Refining a minibinder against archaeal translation initiation factor 1A

A tryptophan stands on a loop of translation initiation factor 1A from a Thermoprotei archaeon, between two glutamates and near a proline. This protein was the target for a minibinder of 66 residues. Every structure and every statement about binding here came from computational prediction, and none from measurement.

Target sequence: MVKQVPEEEKQELRLPSEWEVVGVVTKLLGYDRLEVKCADGHTRIARIPGRFKKKVWFREGDIVLVAPWDFQAKSKADVVWRYSRDEVRELDKMGMLKFLETR

Starting binder: HQEEEDVESMVQYLENMLQGMEEMGAAEKYPKAYERIMAMYERNKARLAELRRRRLAEERRQRGQQ

Backbone model:
Amino acid sequence: MVKQVPEEEKQELRLPSEWEVVGVVTKLLGYDRLEVKCADGHTRIARIPGRFKKKVWFREGDIVLVAPWDFQAKSKADVVWRYSRDEVRELDKMGMLKFLETR
Amino acid sequence: HQEEEDVESMVQYLENMLQGMEEMGAAEKYPKAYERIMAMYERNKARLAELRRRRLAEERRQRGQQ
Repeated sequence: MVKQVPEEEKQELRLPSEWEVVGVVTKLLGYDRLEVKCADGHTRIARIPGRFKKKVWFREGDIVLVAPWDFQAKSKADVVWRYSRDEVRELDKMGMLKFLETR
Repeated sequence: HQEEEDVESMVQYLENMLQGMEEMGAAEKYPKAYERIMAMYERNKARLAELRRRRLAEERRQRGQQ
């Protein structure tokens, strides 16, 4: 039996680039769409691009990076990254997730 | 006007993120990450200032002078 484990741990922490916003998945809308509450205060419907569909499972509470669309940028976006638990912990240490922390 | 609103939202988002990073001491502990976010903030702030200047200049031309 062959174990195929993708080796993705050695990547540098993906930080937001121009026009990318951090957010939290609040609902799974089915198929390729997520509801994401973003750090800029907007809630967006984000599309999951095809390259993620086979490798990434999205869950409520996941921290993601989205790119708002050029049109309807306050309501629509594409998912560009899903942070792992270790990455989320690192972002938290940096203070980049304060909009999520209620303690 | 639409681009201006989008850039203004980005500026506010980055400012809030930088404030949280500063509260956690990230400028000292994670200087590369902090510098990157700060640079994005400064670029967006400069862009916002330019868009506002262009809008105000265009409004003056449409009014004719005063």

In the starting model, the binder's first helix ran past the target's Trp19, Val21 and Val22 toward Met96. A connecting loop covered target Met94, and the second helix returned along the target loop from Leu15 to Glu18. Each design was built on the running best, initially this binder, and every replacement was in the binder.

The first design replaced methionine 10 with leucine, glutamate 23 with aspartate and isoleucine 37 with valine, and the change was predicted to be strongly affinity-reducing. Binder Met10 had rested on target Trp19, while the other two had only grazed the target. The variant could not be placed with confidence, so no contacts explained the loss.

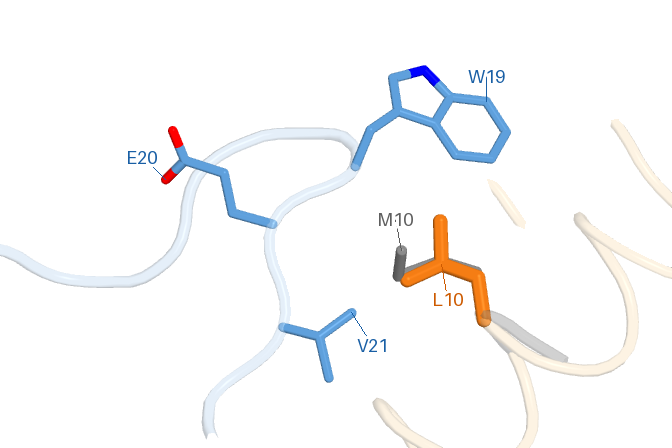
Methionine 10 to leucine, overlaid on the earlier pose near target Trp19, Glu20 and Val21, with the old side chain gray, the new one orange and target residues blue. In every panel, a dashed line is a polar contact in that particular model; the description keeps to bonds found in a majority of the models.

With methionine 10 to glutamine, methionine 24 to alanine and asparagine 44 to histidine, predicted affinity was higher than that of the running best. Binder Gln10 and His44 both lay against target Trp19 and hydrogen-bonded to the backbone of Glu18, whose side chain still bonded to position 44. Ala24 gave up most of methionine's packing around target Met94. Polar groups able to lie on a ring probably suited this loop, though no replacement was isolated. All three were carried forward.

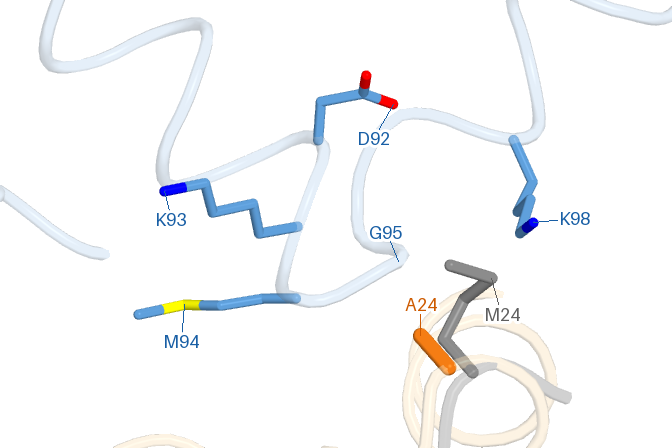
Methionine 24 to alanine beside target Lys93, Met94, Gly95 and Lys98.

For tyrosine 13 to methionine with alanine 26 to leucine, modelled affinity decreased sharply. Binder Tyr13 had hydrogen-bonded to the backbone of target Glu20 and Val22 and packed against Val21, Ala39 and Asp40; methionine merely brushed Glu20. Leu26 still met target Met94, but the whole binder shifted, suggesting that the ring had helped hold it in place.

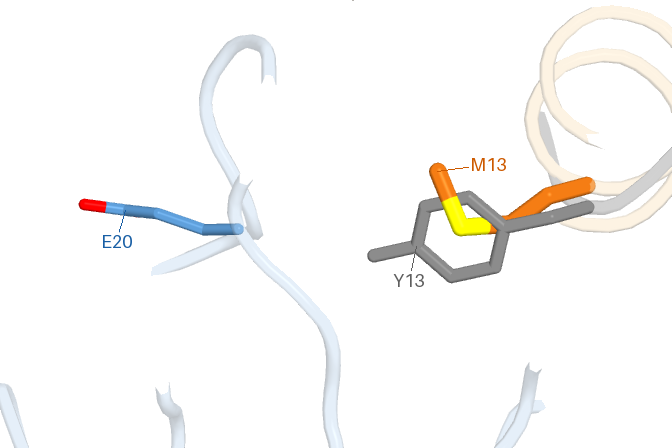
Tyrosine 13 to methionine near target Glu20, with the old binder overlaid on the new pose.

Glutamine 10 to glutamate with methionine 17 to phenylalanine left a large predicted advantage to the running best. Binder Glu10 stayed on target Trp19 but lost the bond to the Glu18 backbone, plausibly because a carboxylate cannot donate a hydrogen bond. Phe17 met target Met96 as methionine had, while Tyr13 lost its bond to Glu20.

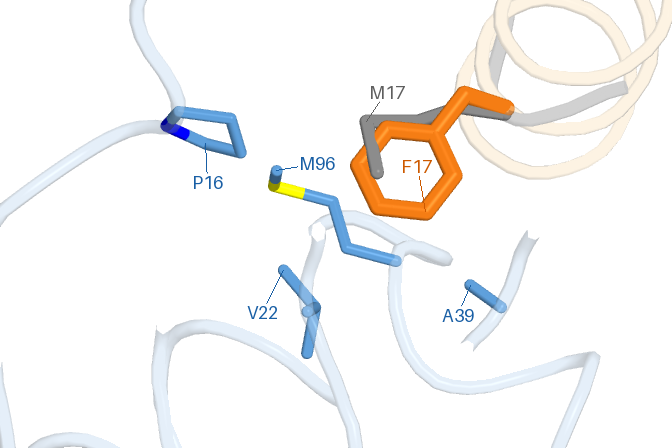
Methionine 17 to phenylalanine among target Pro16, Val22, Ala39 and Met96.

A design with aspartate 6 to arginine, tyrosine 13 to phenylalanine and histidine 44 to asparagine was expected to associate about as readily as the running best. Binder Arg6 reached target Ala73. Phe13 traded tyrosine's hydrogen bonds for added packing on target Pro16 and Val22, while Asn44 scarcely reached Glu18. Gains and losses may have cancelled, and nothing was kept.

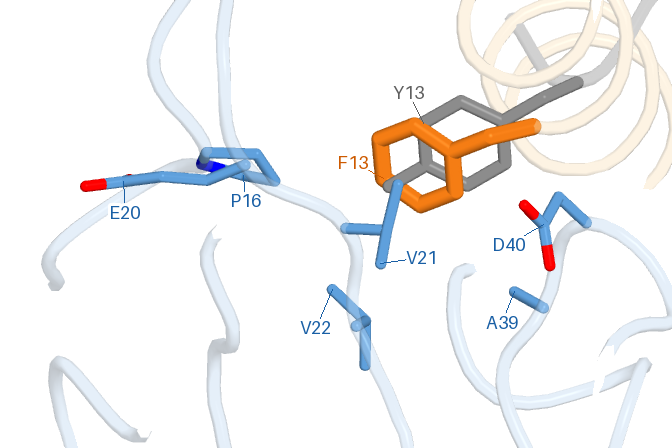
Tyrosine 13 to phenylalanine among target Pro16, Val21, Val22, Ala39 and Asp40.

Tyrosine 13 to phenylalanine, paired with alanine 33 to isoleucine, yielded a tighter predicted binder. Phe13 again sat among target Pro16, Val21, Val22, Ala39 and Asp40, and binder Gln10 gained a bond to the Glu20 backbone. On the second helix, Ile33 spanned target Leu15 and Met94, where alanine had reached only Met94. Fuller nonpolar packing was the likely benefit, and this became the running best.

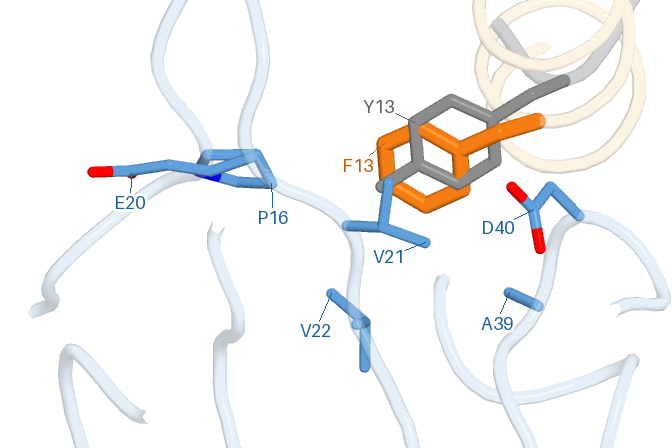
Tyrosine 13 to phenylalanine beside target Pro16, Glu20, Val21 and Val22.

Glutamine 2 to serine, methionine 17 to leucine, isoleucine 33 to aspartate and histidine 44 to asparagine together made a severely affinity-reducing change in the prediction. Binder Asp33 put a charge against the oily target Leu15 and Met94, probably at a cost. Leu17 lost target Pro16, and Asn44 lost Trp19 and the Glu18 backbone. Position 2 made no lasting contact either way.

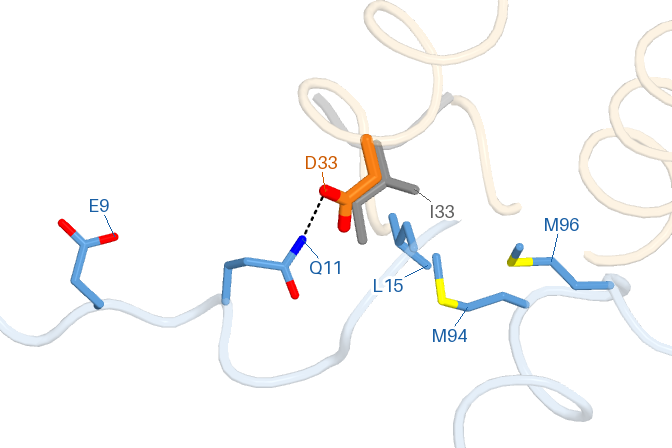
Isoleucine 33 to aspartate near target Leu15, Met94 and Met96.

With aspartate 6 to arginine and serine 9 to asparagine, computed affinity was similar to that of the running best. Binder Arg6 formed a salt bridge with target Asp70, which aspartate had only skimmed, and Asn9 kept serine's hydrogen bond to His42. The second helix, however, lost packing on target Leu15 and Pro16, perhaps offsetting the gain. The pair was not adopted.

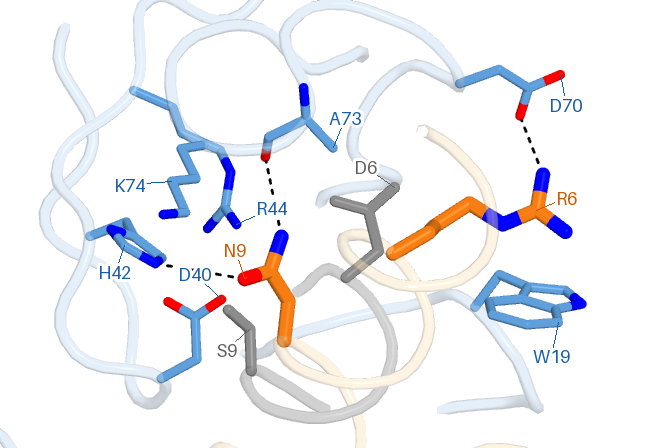
Serine 9 to asparagine and aspartate 6 to arginine near target Trp19, His42, Asp70 and Ala73.

For methionine 17 to leucine, arginine 36 to lysine and histidine 44 to asparagine, predicted affinity decreased. Binder Leu17 kept target Met96 but not Pro16, Lys36 loosened arginine's contact with Leu15, and Asn44 retained only a bond to the Glu18 side chain. Each thinned the hold on the same target loop, a plausible common cause.

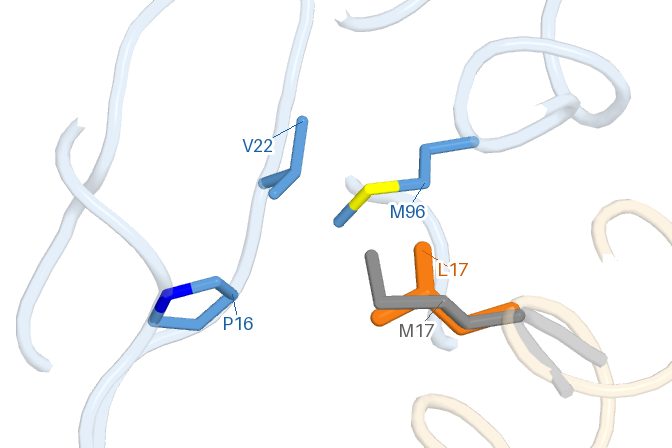
Methionine 17 to leucine near target Pro16, Val22 and Met96.

Isoleucine 37 to leucine with methionine 40 to valine came out as a predicted tie. Binder Leu37 made only glancing contact with target Leu15, Pro16 and Met96, and the shorter Val40 kept Glu18 while losing Pro16 and Ser17. Methionine's reach seemed dispensable here, but the running best stayed.

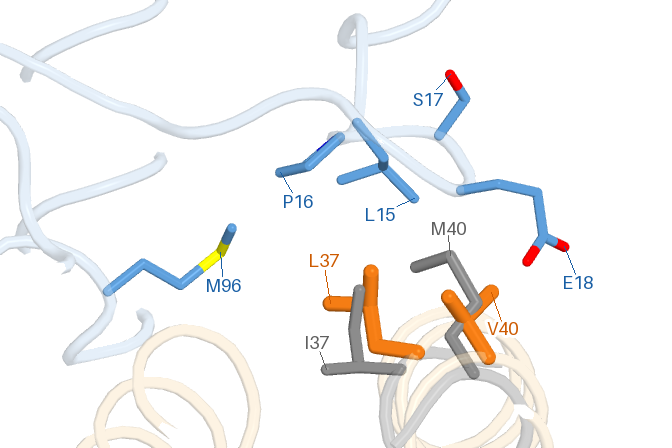
Methionine 40 to valine and isoleucine 37 to leucine along target Leu15 to Glu18 and Met96.

The design combining aspartate 6 to arginine, serine 9 to asparagine, methionine 17 to leucine and isoleucine 37 to phenylalanine was expected to associate more readily than the running best. Binder Arg6 paired with target Asp70, and Asn9 bonded to His42 and the Ala73 backbone. Leu17 kept only Met96, but Phe37 packed against target Leu15, Pro16 and Met96, where isoleucine had hardly reached. Since the first two replacements had tied by themselves, the gain pointed to the latter pair, perhaps with the ring covering the proline that leucine left. All four were carried forward.

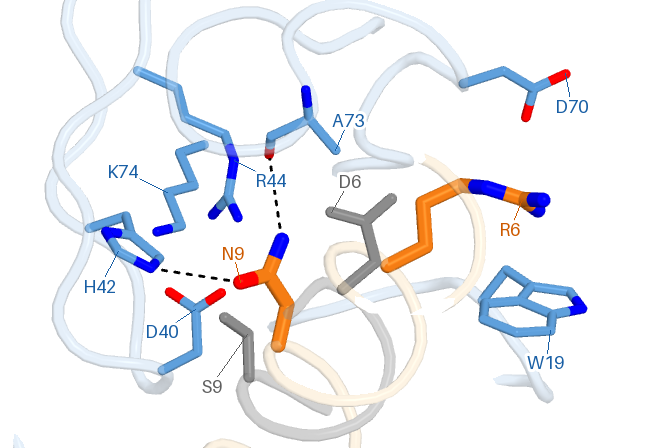
Serine 9 to asparagine and aspartate 6 to arginine beside target His42, Asp70, Ala73 and Lys74.

Glycine 20 to threonine with histidine 44 to phenylalanine yielded a much looser binder in the model. Binder Thr20 added a bond to the target Gly95 backbone and packing on Lys98. Phe44 still lay on target Glu18 and Trp19 but lacked histidine's hydrogen bonds, suggesting that a ring alone was insufficient, although threonine could have shared the blame.

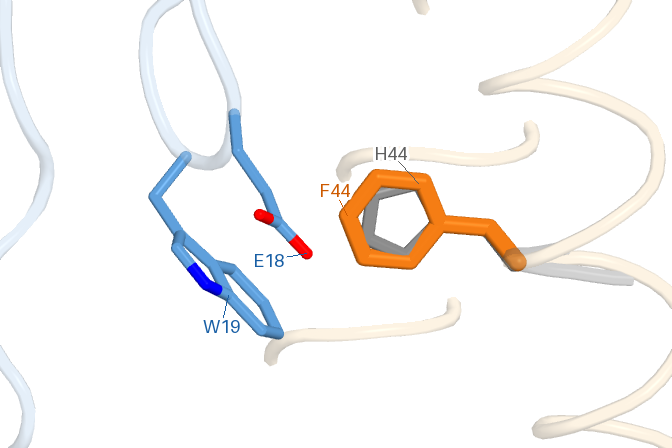
Histidine 44 to phenylalanine beside target Glu18 and Trp19.

Arginine 6 to serine with phenylalanine 13 to tyrosine was predicted to be a strongly affinity-reducing change. Binder Ser6 lost the salt bridge to target Asp70. Tyr13 lost packing on Pro16 and Val22 without regaining its earlier hydrogen bonds, and binder Val7, Asn9 and Gln10 each shed a contact. The hydroxyl may have kept the helix from seating as before.

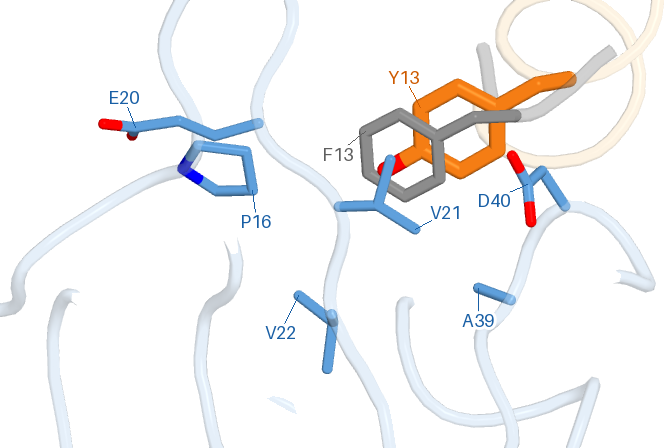
Phenylalanine 13 to tyrosine among target Pro16, Glu20, Val21 and Val22.

With glutamate 5 to phenylalanine, asparagine 9 to glycine and phenylalanine 37 to tryptophan, predicted affinity was far lower. Binder Phe5 could not keep the salt bridge to target Lys74, and glycine, which also tends to weaken helices, lost the bonds to His42 and Ala73. Trp37 retained phenylalanine's partners, though its bulk may have disturbed binder Met40 and His44, which both lost contacts.

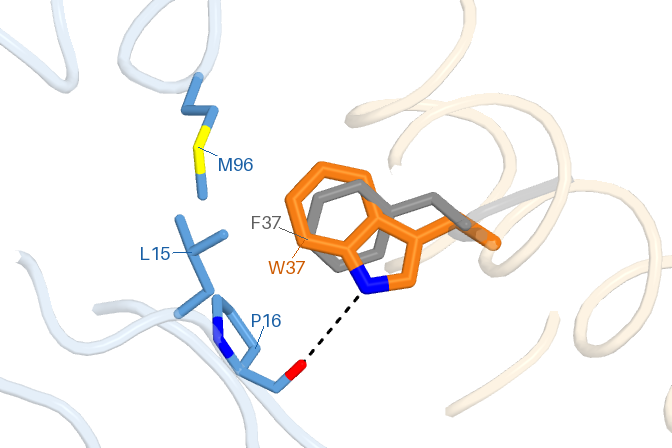
Phenylalanine 37 to tryptophan against target Leu15, Pro16 and Met96.

For asparagine 9 to serine, glutamate 35 to glutamine, arginine 36 to tyrosine and arginine 54 to glutamine, modelled affinity roughly matched the running best. Binder Ser9 switched its hydrogen bonds to target Asp40 and Arg44, and Tyr36 packed on Leu15 and bonded to the Pro16 backbone, but Glu5 lost its salt bridge. Positions 35 and 54 stayed off the interface. This seemingly even exchange was not kept.

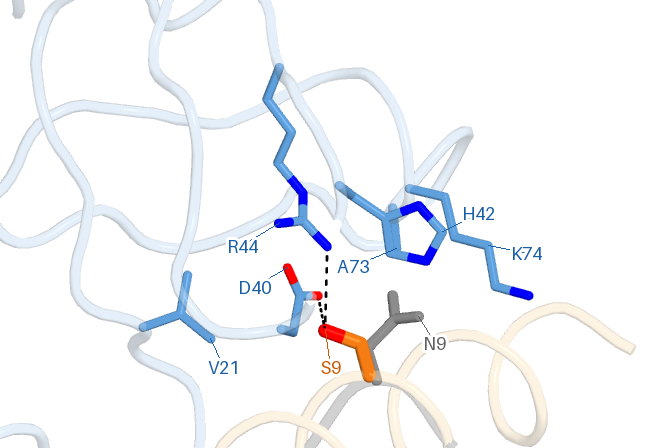
Asparagine 9 to serine near target Asp40, His42, Arg44 and Ala73.

Valine 7 to serine, glutamine 12 to glycine, phenylalanine 13 to valine and alanine 24 to valine gave the running best a wide predicted advantage. Binder Ser7 left target Trp19, Gly12 left Asp40, and Val13 held only Val21 and Asp40. Val24 packed better on target Met94 and Gly95, evidently too little to compensate.

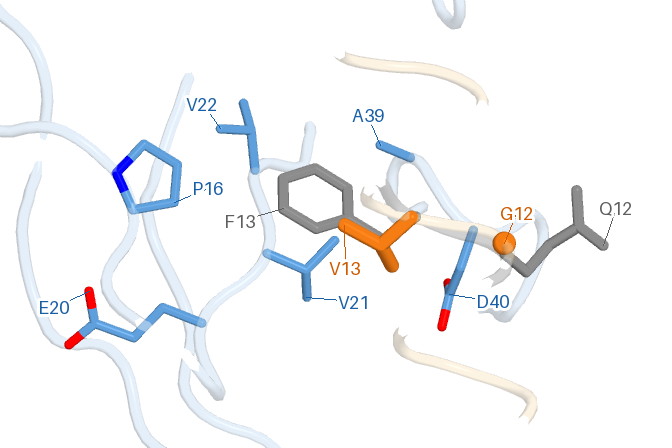
Phenylalanine 13 to valine and glutamine 12 to glycine near target Val21, Val22, Ala39 and Asp40.

With phenylalanine 13 to serine, tyrosine 30 to glycine and phenylalanine 37 to tyrosine, the binder was expected to associate far less readily. Binder Ser13 retained only target Asp40, and the connecting loop came off Met94. Tyr37 exchanged packing on target Leu15 and Pro16 for a bond to the Pro16 backbone. Lost nonpolar cover probably explained the drop.

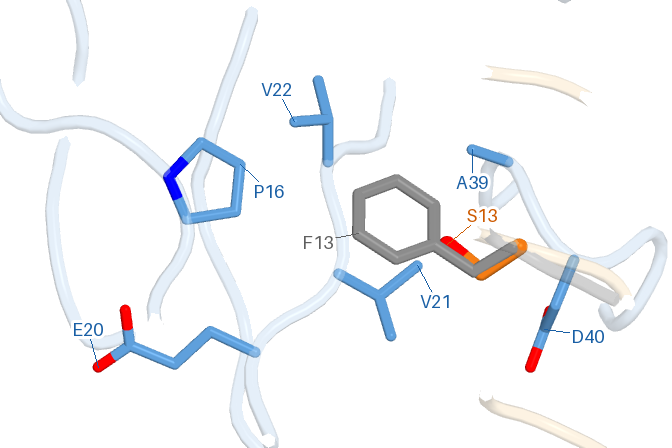
Phenylalanine 13 to serine near target Pro16, Val21, Val22 and Asp40.

Arginine 6 to tyrosine, valine 7 to methionine, arginine 36 to isoleucine and phenylalanine 37 to valine yielded a far looser predicted binder. The design removed the charge facing target Asp70 and the ring on Leu15, Pro16 and Met96, but without a reliable pose the cause remained open.

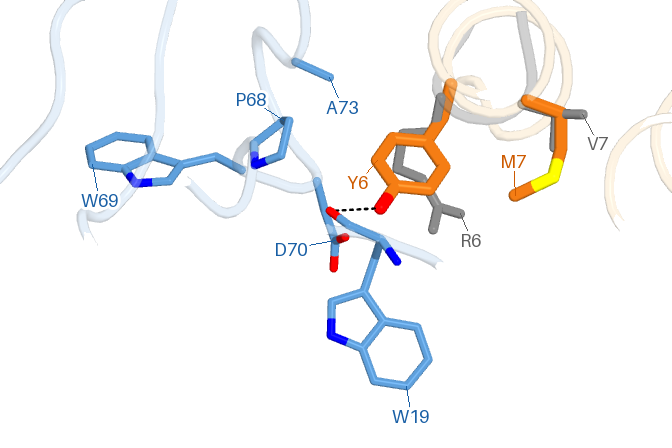
Arginine 6 to tyrosine and valine 7 to methionine near target Trp19, Asp70 and Ala73.

Phenylalanine 13 to valine with methionine 40 to arginine was computed to be a heavily affinity-reducing change. Binder Arg40 added hydrogen bonds to the backbone of target Pro16 and Ser17, but Val13 again lost Pro16, Val22 and Ala39, and Phe37 slipped off Pro16. The new bonds apparently could not make up for the missing ring.

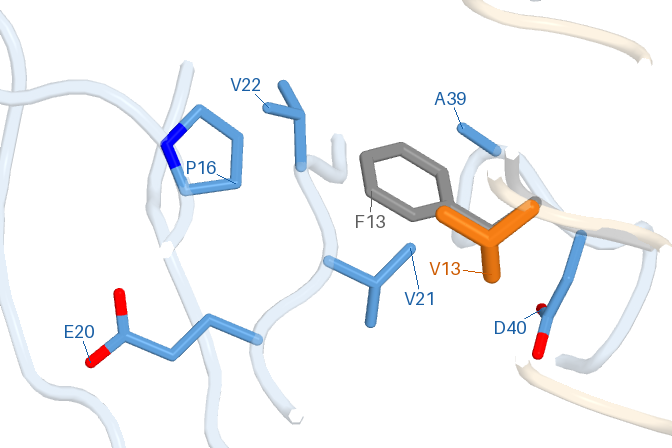
Phenylalanine 13 to valine among target Pro16, Val21, Val22, Ala39 and Asp40.

The best design overall was the one that introduced Arg6, Asn9, Leu17 and Phe37 onto the inherited Gln10, Phe13, Ala24, Ile33 and His44. Its interface was modelled with confidence, and it was predicted to bind far better than the start.

Final binder: HQEEERVENQVQFLENLLQGMEEAGAAEKYPKIYERFMAMYERHKARLAELRRRRLAEERRQRGQQ

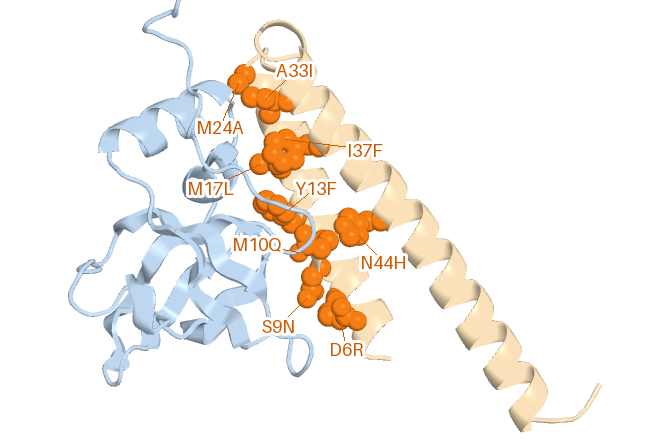
The final complex, with the target pale blue, the binder pale orange and side chains that differ from the start as orange spheres.

For this target, the predictions favored a nonpolar center: phenylalanine at binder position 13 against target Pro16, Val21 and Val22, phenylalanine at 37 over Leu15, Pro16 and Met96, and isoleucine at 33 between Leu15 and Met94. Binder Leu17 and Met21 covered target Met96, while Ala26 and Tyr30 covered Met94. Around target Glu18 and Trp19, they favored side chains that both pack and donate hydrogen bonds, namely binder Gln10 and His44. At the edge, binder Glu5 and Arg6 met the opposite charges of target Lys74 and Asp70, and position 9 accepted serine or asparagine.

The predictions disfavored designs with a nonaromatic residue at binder position 13, an acid at 10 or 33, valine at 37, or phenylalanine in place of His44. Because replacements always came in groups, these preferences remained inferences, with the ring at position 13 the most consistently supported.